The target is a JAB domain-containing protein from Shewanella halifaxensis, or possibly one domain of it.

Target sequence: MSGLVYMEFKGAGVTVYVNDDVVKIWLSSRQISFSTHEAFGVLIASTSEDRKEYWIESVTVPKPEDSSTRCSFILKDISHQLTVDKAFSDSEGQLIYLGTWHTHPQEKPVPSDIDKVDWKNCIKDNLDRRLFFVIVGTERVHIYTKGIFGFKALMPI

Starting binder sequence: GDSDEERARKRRRYENFKARAMARLERAKAELFAGDEEDSEEEKARKRELARGMEARVEHVLQRFWEALQ

Predicted complex (target, then binder):
């Protein structure tokens, strides 16, 4: 049994902590079966005053108005935004949207061109904050953030 | 250096974060022990050890969060 019920990642001048509940959701959402559709959602997280530490405290998951295939997904269900709004209100503004997560059927996935376009759009809509983008492979979880020359993967610790 | 106001704001932020972390921990423990009336003593001991591990990790996260606020 791994001693790490939650995960920590470092890189690009920041540290990201992932809550146990979120890790459990990601591990249970992996595309282990060939027929499993992509799972996805938004990240709800808090950050330190100096914006160098981030805590992914919860995530949303696919909802009825969303759609997905083996290799794609569309985030349409208003519940994602409602969940973020409630978390923000309930936390006195400490919990905010800080990016997205989705699964890949590969063991050690890399972001696709479609992923990168989507991530750039998320960033354009949220210029006031740093975003993180999570890809959950069948073996590895990768967390990316925008660097100077593209998206950088954070290192697990 | 922090002012009294800065210290109070940091304490409030910490306590808010801690309250969320503790609520999640308690939910996780409740799920772990759900239906444990059928568990053997060995299984109960394993669940108690897992719970202690979860508690230790939450305490570690809370300490890291507090340090990050300073």

All structures and effects on binding described here are computed by a model, not measured.

The first mutant changes the binder's arginine 20 to tyrosine and arginine 24 to phenylalanine, and is predicted to bind more weakly than the starting design. Both arginines lie on the first helix and form salt bridges with the target's Glu57, while Arg20 also rests against the target's Leu95. With aromatic rings in their place, the model cannot position the binder reliably. Losing the charge pairing is a plausible cause, though the two mutations cannot be judged separately.

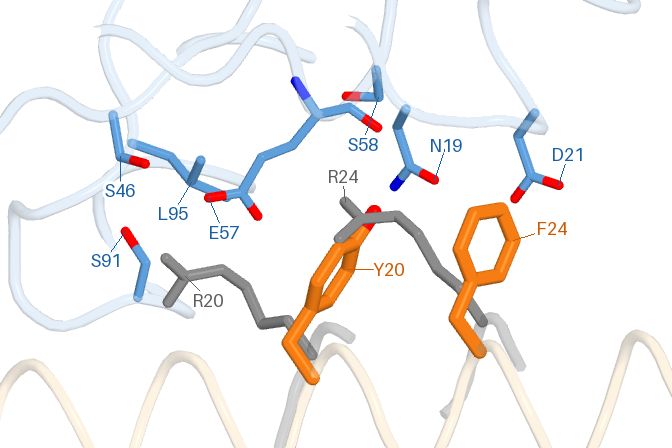
Arginine 20 to tyrosine and arginine 24 to phenylalanine, overlaid on the earlier pose near the target's Asp21, Glu57 and Leu95, with old side chains gray, new ones orange and target residues blue. Throughout, dashed lines are the polar contacts of just the one model drawn; the text goes by what most predictions agree on, which may be fewer bonds.

Changing phenylalanine 17 to valine, also on the first helix, gives a predicted loss. The phenylalanine ring lies against the target's Trp55 and Glu57, whereas the valine mutant has no dependable placement. A short, branched side chain probably cannot cover the same surface. The starting design remains the incumbent.

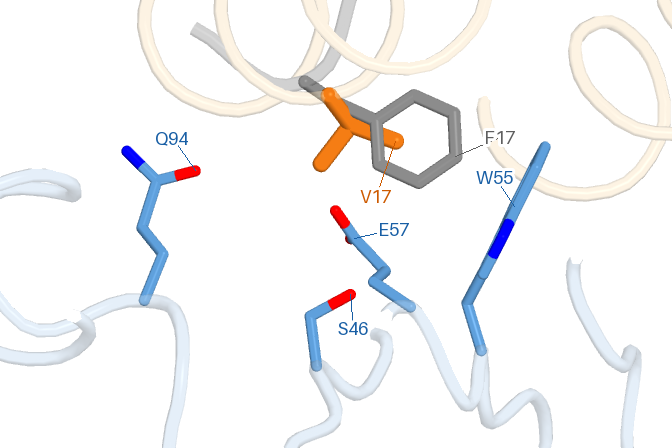
Phenylalanine 17 to valine, beside the target's Trp55 and Glu57.

With phenylalanine 65 changed to tyrosine on the second helix, the modelled interface improves. Either ring sits against the target's Trp55, so the mutation preserves the aromatic contact while adding a hydroxyl. Elsewhere, the binder's Arg13 loses its salt bridge to the target's Glu49. These contacts do not explain the gain. The mutant becomes the incumbent, and Tyr65 is carried forward.

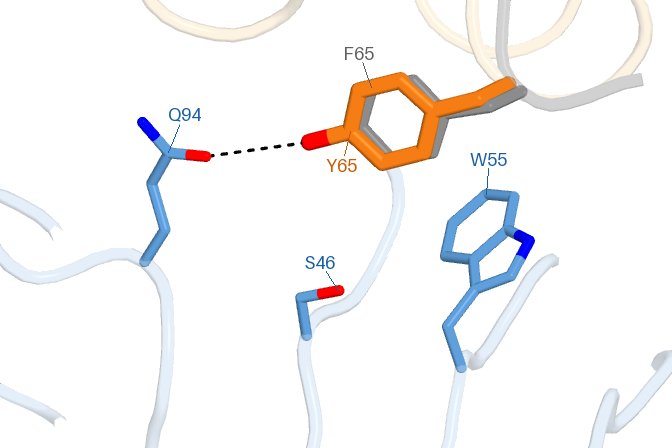
Phenylalanine 65 to tyrosine, with the target's Ser46, Trp55 and Gln94.

Mutating alanine 68 to glutamine is predicted to weaken binding. Near the end of the second helix, the alanine's methyl group touches the target's Glu53 and Trp55. Glutamine leaves the binding mode uncertain, perhaps because a flexible, polar amide is a poor match for the tryptophan's surface. Ala68 stays.

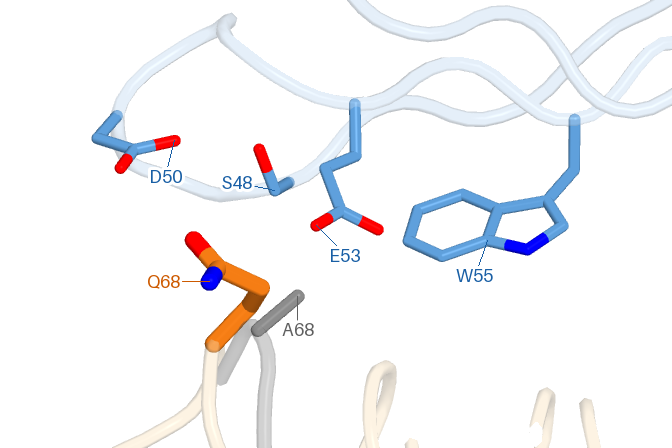
Alanine 68 to glutamine, near the target's Ser48, Glu53 and Trp55.

Leucine 50 to isoleucine, earlier in the second helix, leaves predicted binding about the same. Leucine contacts the target's Gly3, while isoleucine only grazes the neighboring Ser2. The binder's Arg24 gains contact with the target's Asp21 and its Glu31 pairs with the target's Lys24, but its Ala68 loses touch with the target's Glu53. These rearrangements bring no net advantage, and the incumbent stands.

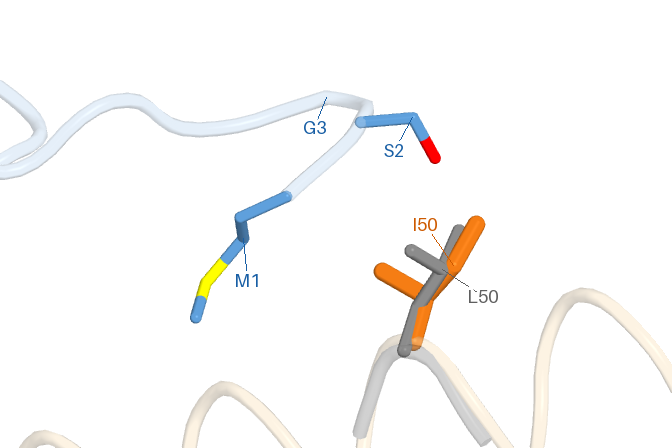
Leucine 50 to isoleucine, by the target's Met1, Ser2 and Gly3.

The next mutant combines phenylalanine 17 to leucine with arginine 24 to glutamate, and the predicted loss is large. In the incumbent, Phe17 covers the target's Trp55 and Glu57, and Arg24 pairs with Glu57 while leaning on the target's Asn19. The mutant has no reliable modelled arrangement. It removes a ring and puts a negative charge beside an acidic patch, and either change could be responsible. Neither is kept.

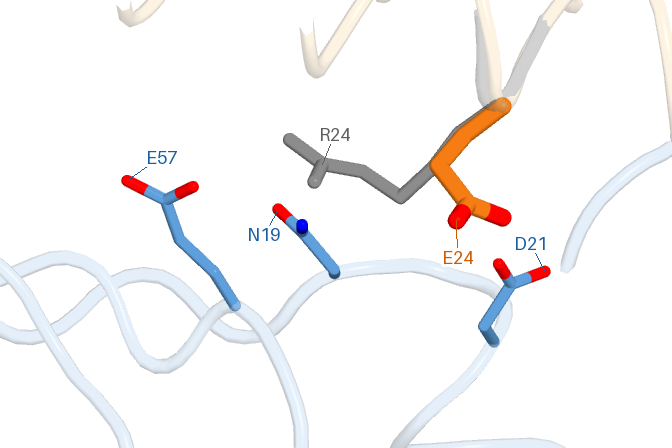
Arginine 24 to glutamate, overlaid on the earlier pose with the target's Asn19, Asp21 and Glu57.

When leucine 50 goes to glutamine, the model sees essentially no change in binding. The contact with the target's Gly3 gives way to a faint brush with Ser2, as it does with isoleucine. Since a polar and a nonpolar replacement fare alike, this position probably contributes little. Leu50 is retained.

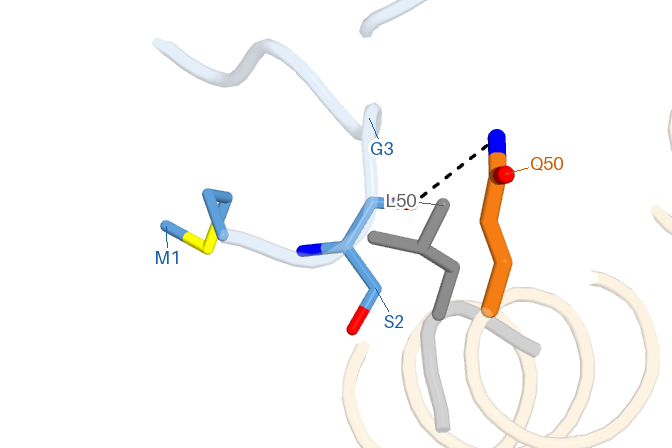
Leucine 50 to glutamine, next to the target's Met1, Ser2 and Gly3.

Arginine 24 to asparagine makes the binder less likely to bind, by the model. Arginine reaches the target's Asn19 and Glu57, but with the short, neutral asparagine the complex cannot be predicted with confidence. This mutation isolates position 24 and suggests that length, positive charge or both matter here, consistent with the double mutants that also remove this arginine. The incumbent is unchanged.

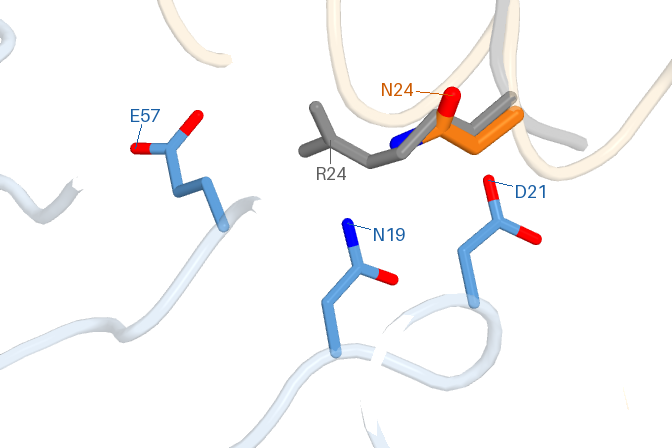
Arginine 24 to asparagine, with the target's Asn19, Asp21 and Glu57.

Replacing glycine 53 with glutamate on the second helix makes no appreciable difference to predicted binding. Neither residue keeps up a contact with the target. Glutamate generally suits a helix better than glycine does, but no benefit shows at this interface, and the mutation is not adopted.

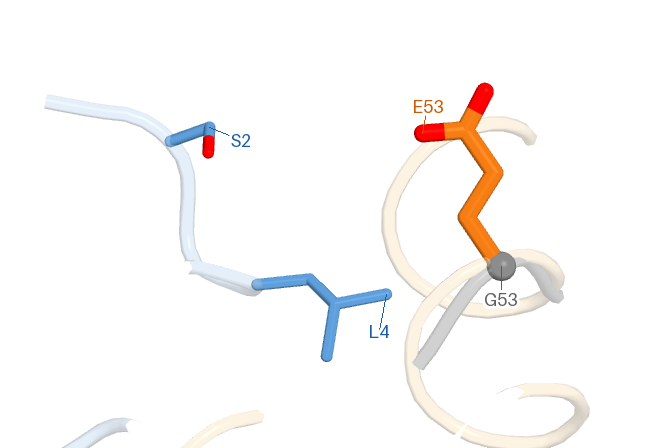
Glycine 53 to glutamate, shown with the target's Ser2 and Leu4.

On changing phenylalanine 17 to glutamine, the modelled interface deteriorates sharply. The ring that lies on the target's Trp55 and Glu57 is gone, and the model finds no convincing way to seat the binder. Taken with the valine result, this suggests that the site needs a broad nonpolar face, which neither replacement supplies. Phe17 stays.

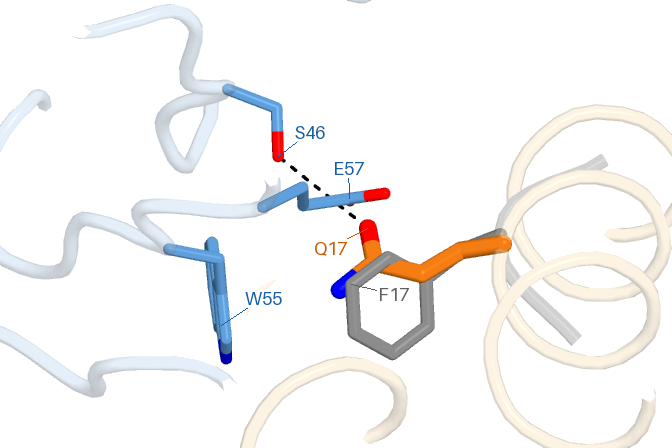
Phenylalanine 17 to glutamine, near the target's Ser46, Trp55 and Glu57.

Alanine 68 to phenylalanine brings a large predicted gain. Where alanine touches only the target's Glu53 and Trp55, the ring also reaches Ser46, Thr47, Ser48 and Tyr54. It appears to fill a shallow site with a rigid, flat surface that glutamine cannot offer.

The binder also shifts on the target. Its Arg13 trades a hydrogen bond to the backbone of the target's Thr47 for one to Ser46, and gains a salt bridge with Glu57. The binder's Phe17 and Arg20 lose their contacts with the target's Glu57 and Leu95, respectively, and its Asp2 comes close to the target's like-charged Glu49. The gain may therefore reflect the new seating as well as the ring itself. This mutant, carrying Tyr65 and Phe68, is now the incumbent.

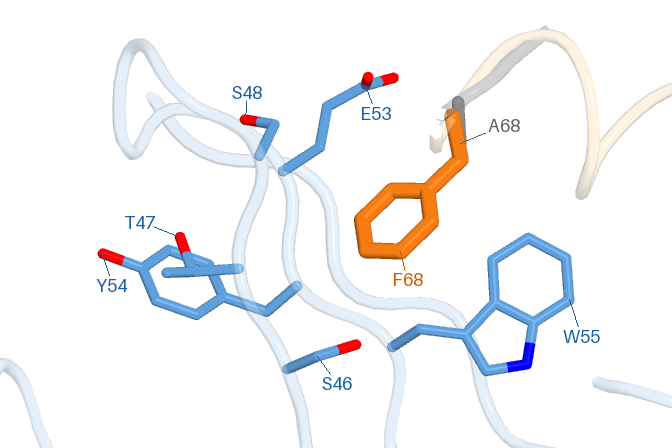
Alanine 68 to phenylalanine, with the old binder overlaid on the new pose among the target's Ser46, Thr47, Ser48, Glu53, Tyr54 and Trp55.

Phenylalanine 17 to leucine, now made alone, is predicted to bind much more weakly. In the shifted pose, Phe17 rests on the target's Asn19 and Trp55, whereas leucine only skims these residues and Glu57. The binder's Arg20 also switches its salt bridge from the target's Glu57 to Asp21. Nonpolar character alone seems insufficient, and the ring's reach and flatness probably matter too. The incumbent holds.

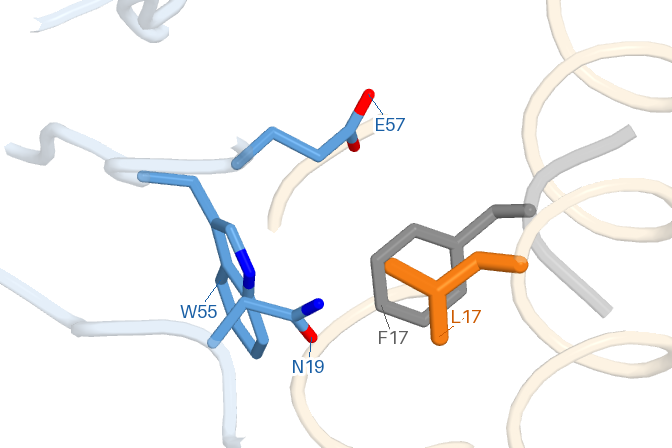
Phenylalanine 17 to leucine, against the target's Asn19, Trp55 and Glu57.

A large predicted loss follows from changing phenylalanine 68 to leucine. The ring spans the target's Ser46 to Ser48 and Glu53 to Trp55, and without it the binder's position becomes uncertain. Leucine is hydrophobic but smaller and not planar, so it likely cannot reproduce that fit. Phe68 is kept.

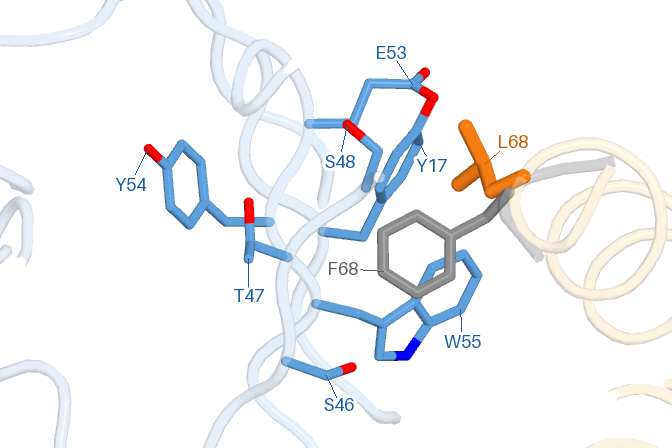
Phenylalanine 68 to leucine, overlaid on the earlier pose near the target's Ser46 to Ser48 and Glu53 to Trp55.

Tyrosine 65 to glycine is predicted to weaken binding greatly. In the incumbent's pose, the tyrosine lies against the target's Trp55 and Glu57 and forms a hydrogen bond with Glu57, while glycine has only slight contact with Trp55. The binder moves, and its Arg13 leaves the target's Ser46 and Glu57 to return to Thr47 and Glu49. Tyr65 thus seems to help hold the pose that comes with Phe68, although glycine may also loosen the helix. The mutation is dropped.

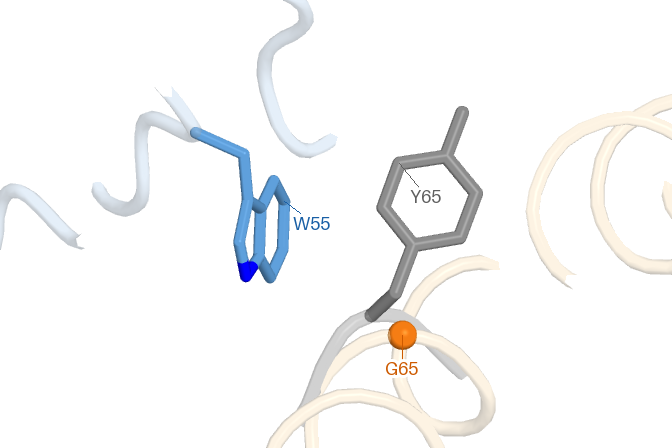
Tyrosine 65 to glycine, with the old binder overlaid on the new pose beside the target's Trp55.

Predicted binding holds roughly steady when arginine 64, on the second helix, becomes histidine. The salt bridge to the target's Glu8 disappears, but histidine keeps the contacts with Tyr17 and Trp55 and adds a hydrogen bond to Tyr17. The binder's His60 meanwhile loses its hydrogen bond and packing with the target's Tyr6. The Glu8 pairing appears dispensable, at least when the aromatic contacts here survive. The incumbent keeps Arg64.

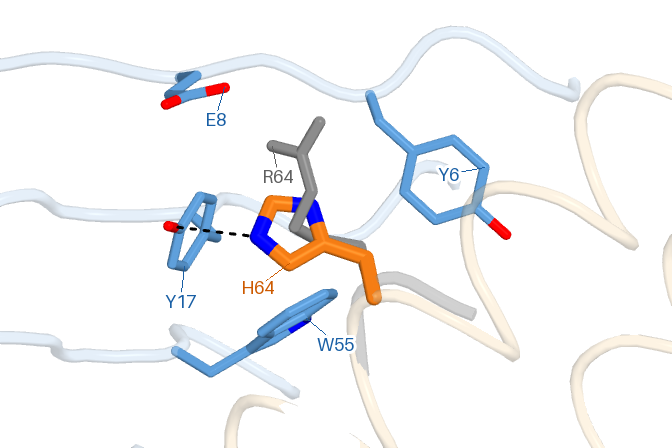
Arginine 64 to histidine, among the target's Tyr6, Glu8, Tyr17 and Trp55.

With phenylalanine 68 changed to tryptophan, the binder is far less likely to bind, by the model. Phenylalanine's fit between the target's Ser46 to Ser48 segment and Glu53 to Trp55 gives way to an unresolved binding mode. Being aromatic is evidently not enough, and the larger double ring may be too bulky for the site. Phe68 remains.

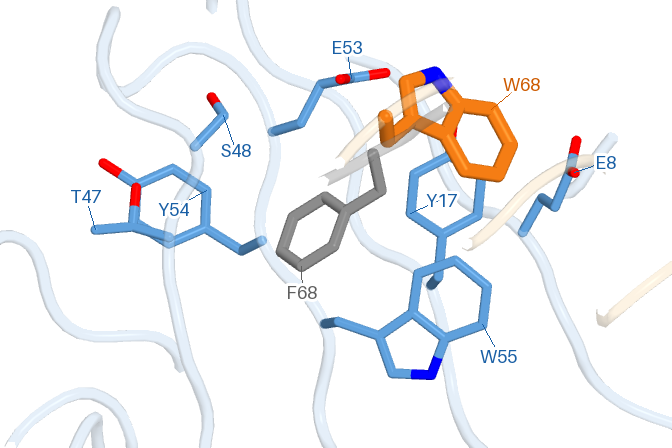
Phenylalanine 68 to tryptophan, overlaid on the earlier pose with the target's Thr47, Ser48, Glu53, Tyr54 and Trp55.

The modelled interface deteriorates severely with phenylalanine 68 to aspartate. The ring's broad contact around the target's Trp55 is removed, and no trustworthy placement emerges. Aspartate is short and would bring a negative charge near the target's Glu53, both likely drawbacks. The incumbent again stands.

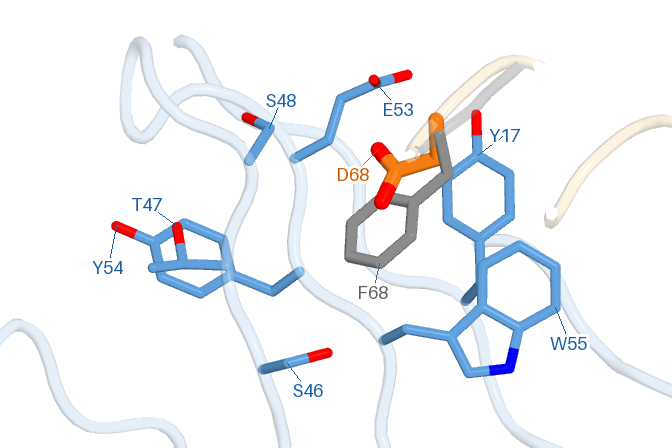
Phenylalanine 68 to aspartate, overlaid on the earlier pose by the target's Ser46, Ser48, Glu53 and Trp55.

Changing valine 58 to phenylalanine together with valine 61 to leucine, both on the second helix, is predicted to strengthen binding. The partners stay the same: position 58 meets the target's Leu4, and position 61 meets its Tyr6 and Trp55. The binder's Arg57 also gains contact with Leu4. The larger side chains probably fill this hydrophobic stretch more completely, but neither mutation can be credited alone. Both are kept.

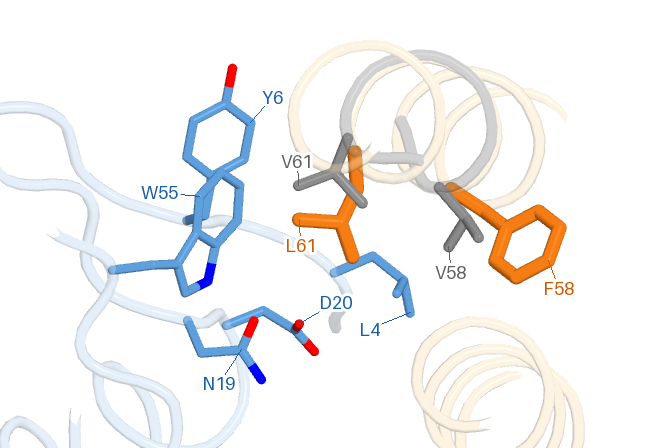
Valine 58 to phenylalanine and valine 61 to leucine, with the target's Leu4, Tyr6 and Trp55.

This last mutant is the best design overall. It carries Phe58, Leu61, Tyr65 and Phe68, has a confidently modelled interface, and is predicted to bind much more tightly than the starting design.

Final binder sequence: GDSDEERARKRRRYENFKARAMARLERAKAELFAGDEEDSEEEKARKRELARGMEARFEHLLQRYWEFLQ

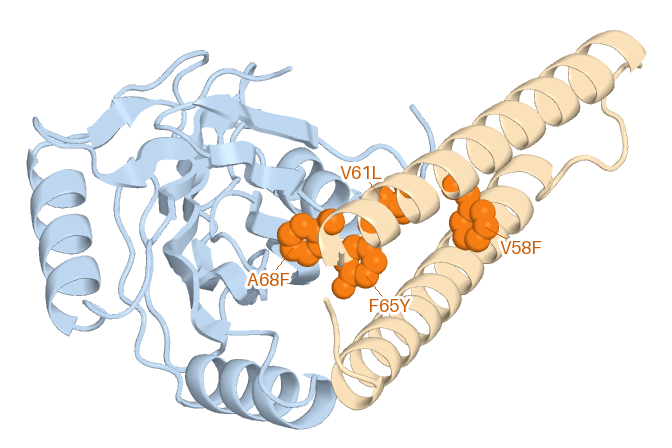
The whole final complex, with the target pale blue, the binder pale orange and the side chains that differ from the start as orange spheres.

The predictions favor a binder that surrounds the target's Trp55 with well-fitted rings: phenylalanine at binder positions 17 and 68, and tyrosine at 65, where the hydroxyl can reach the target's Glu57. Larger hydrophobic residues at 58 and 61, tested only as a pair, extend the packing over the target's Leu4 and Tyr6.

They also favor positive charge along the first helix, facing the target's acidic surface. In the final model, the binder's Arg13 and Arg20 pair with the target's Glu57, its Arg24 with Asp20 and Asp21, and its Arg9 and Arg12 with Glu92. Only Arg24 among these is tested alone. Binder positions 50 and 53 tolerate the replacements tried, and 64 accepts either arginine or histidine.

The changes to avoid, by the model, are aliphatic or polar residues at 17, a short neutral residue at 24, and loss of the side chain at 65. At 68, smaller, polar, acidic and bulkier residues are all predicted to bind more weakly than phenylalanine.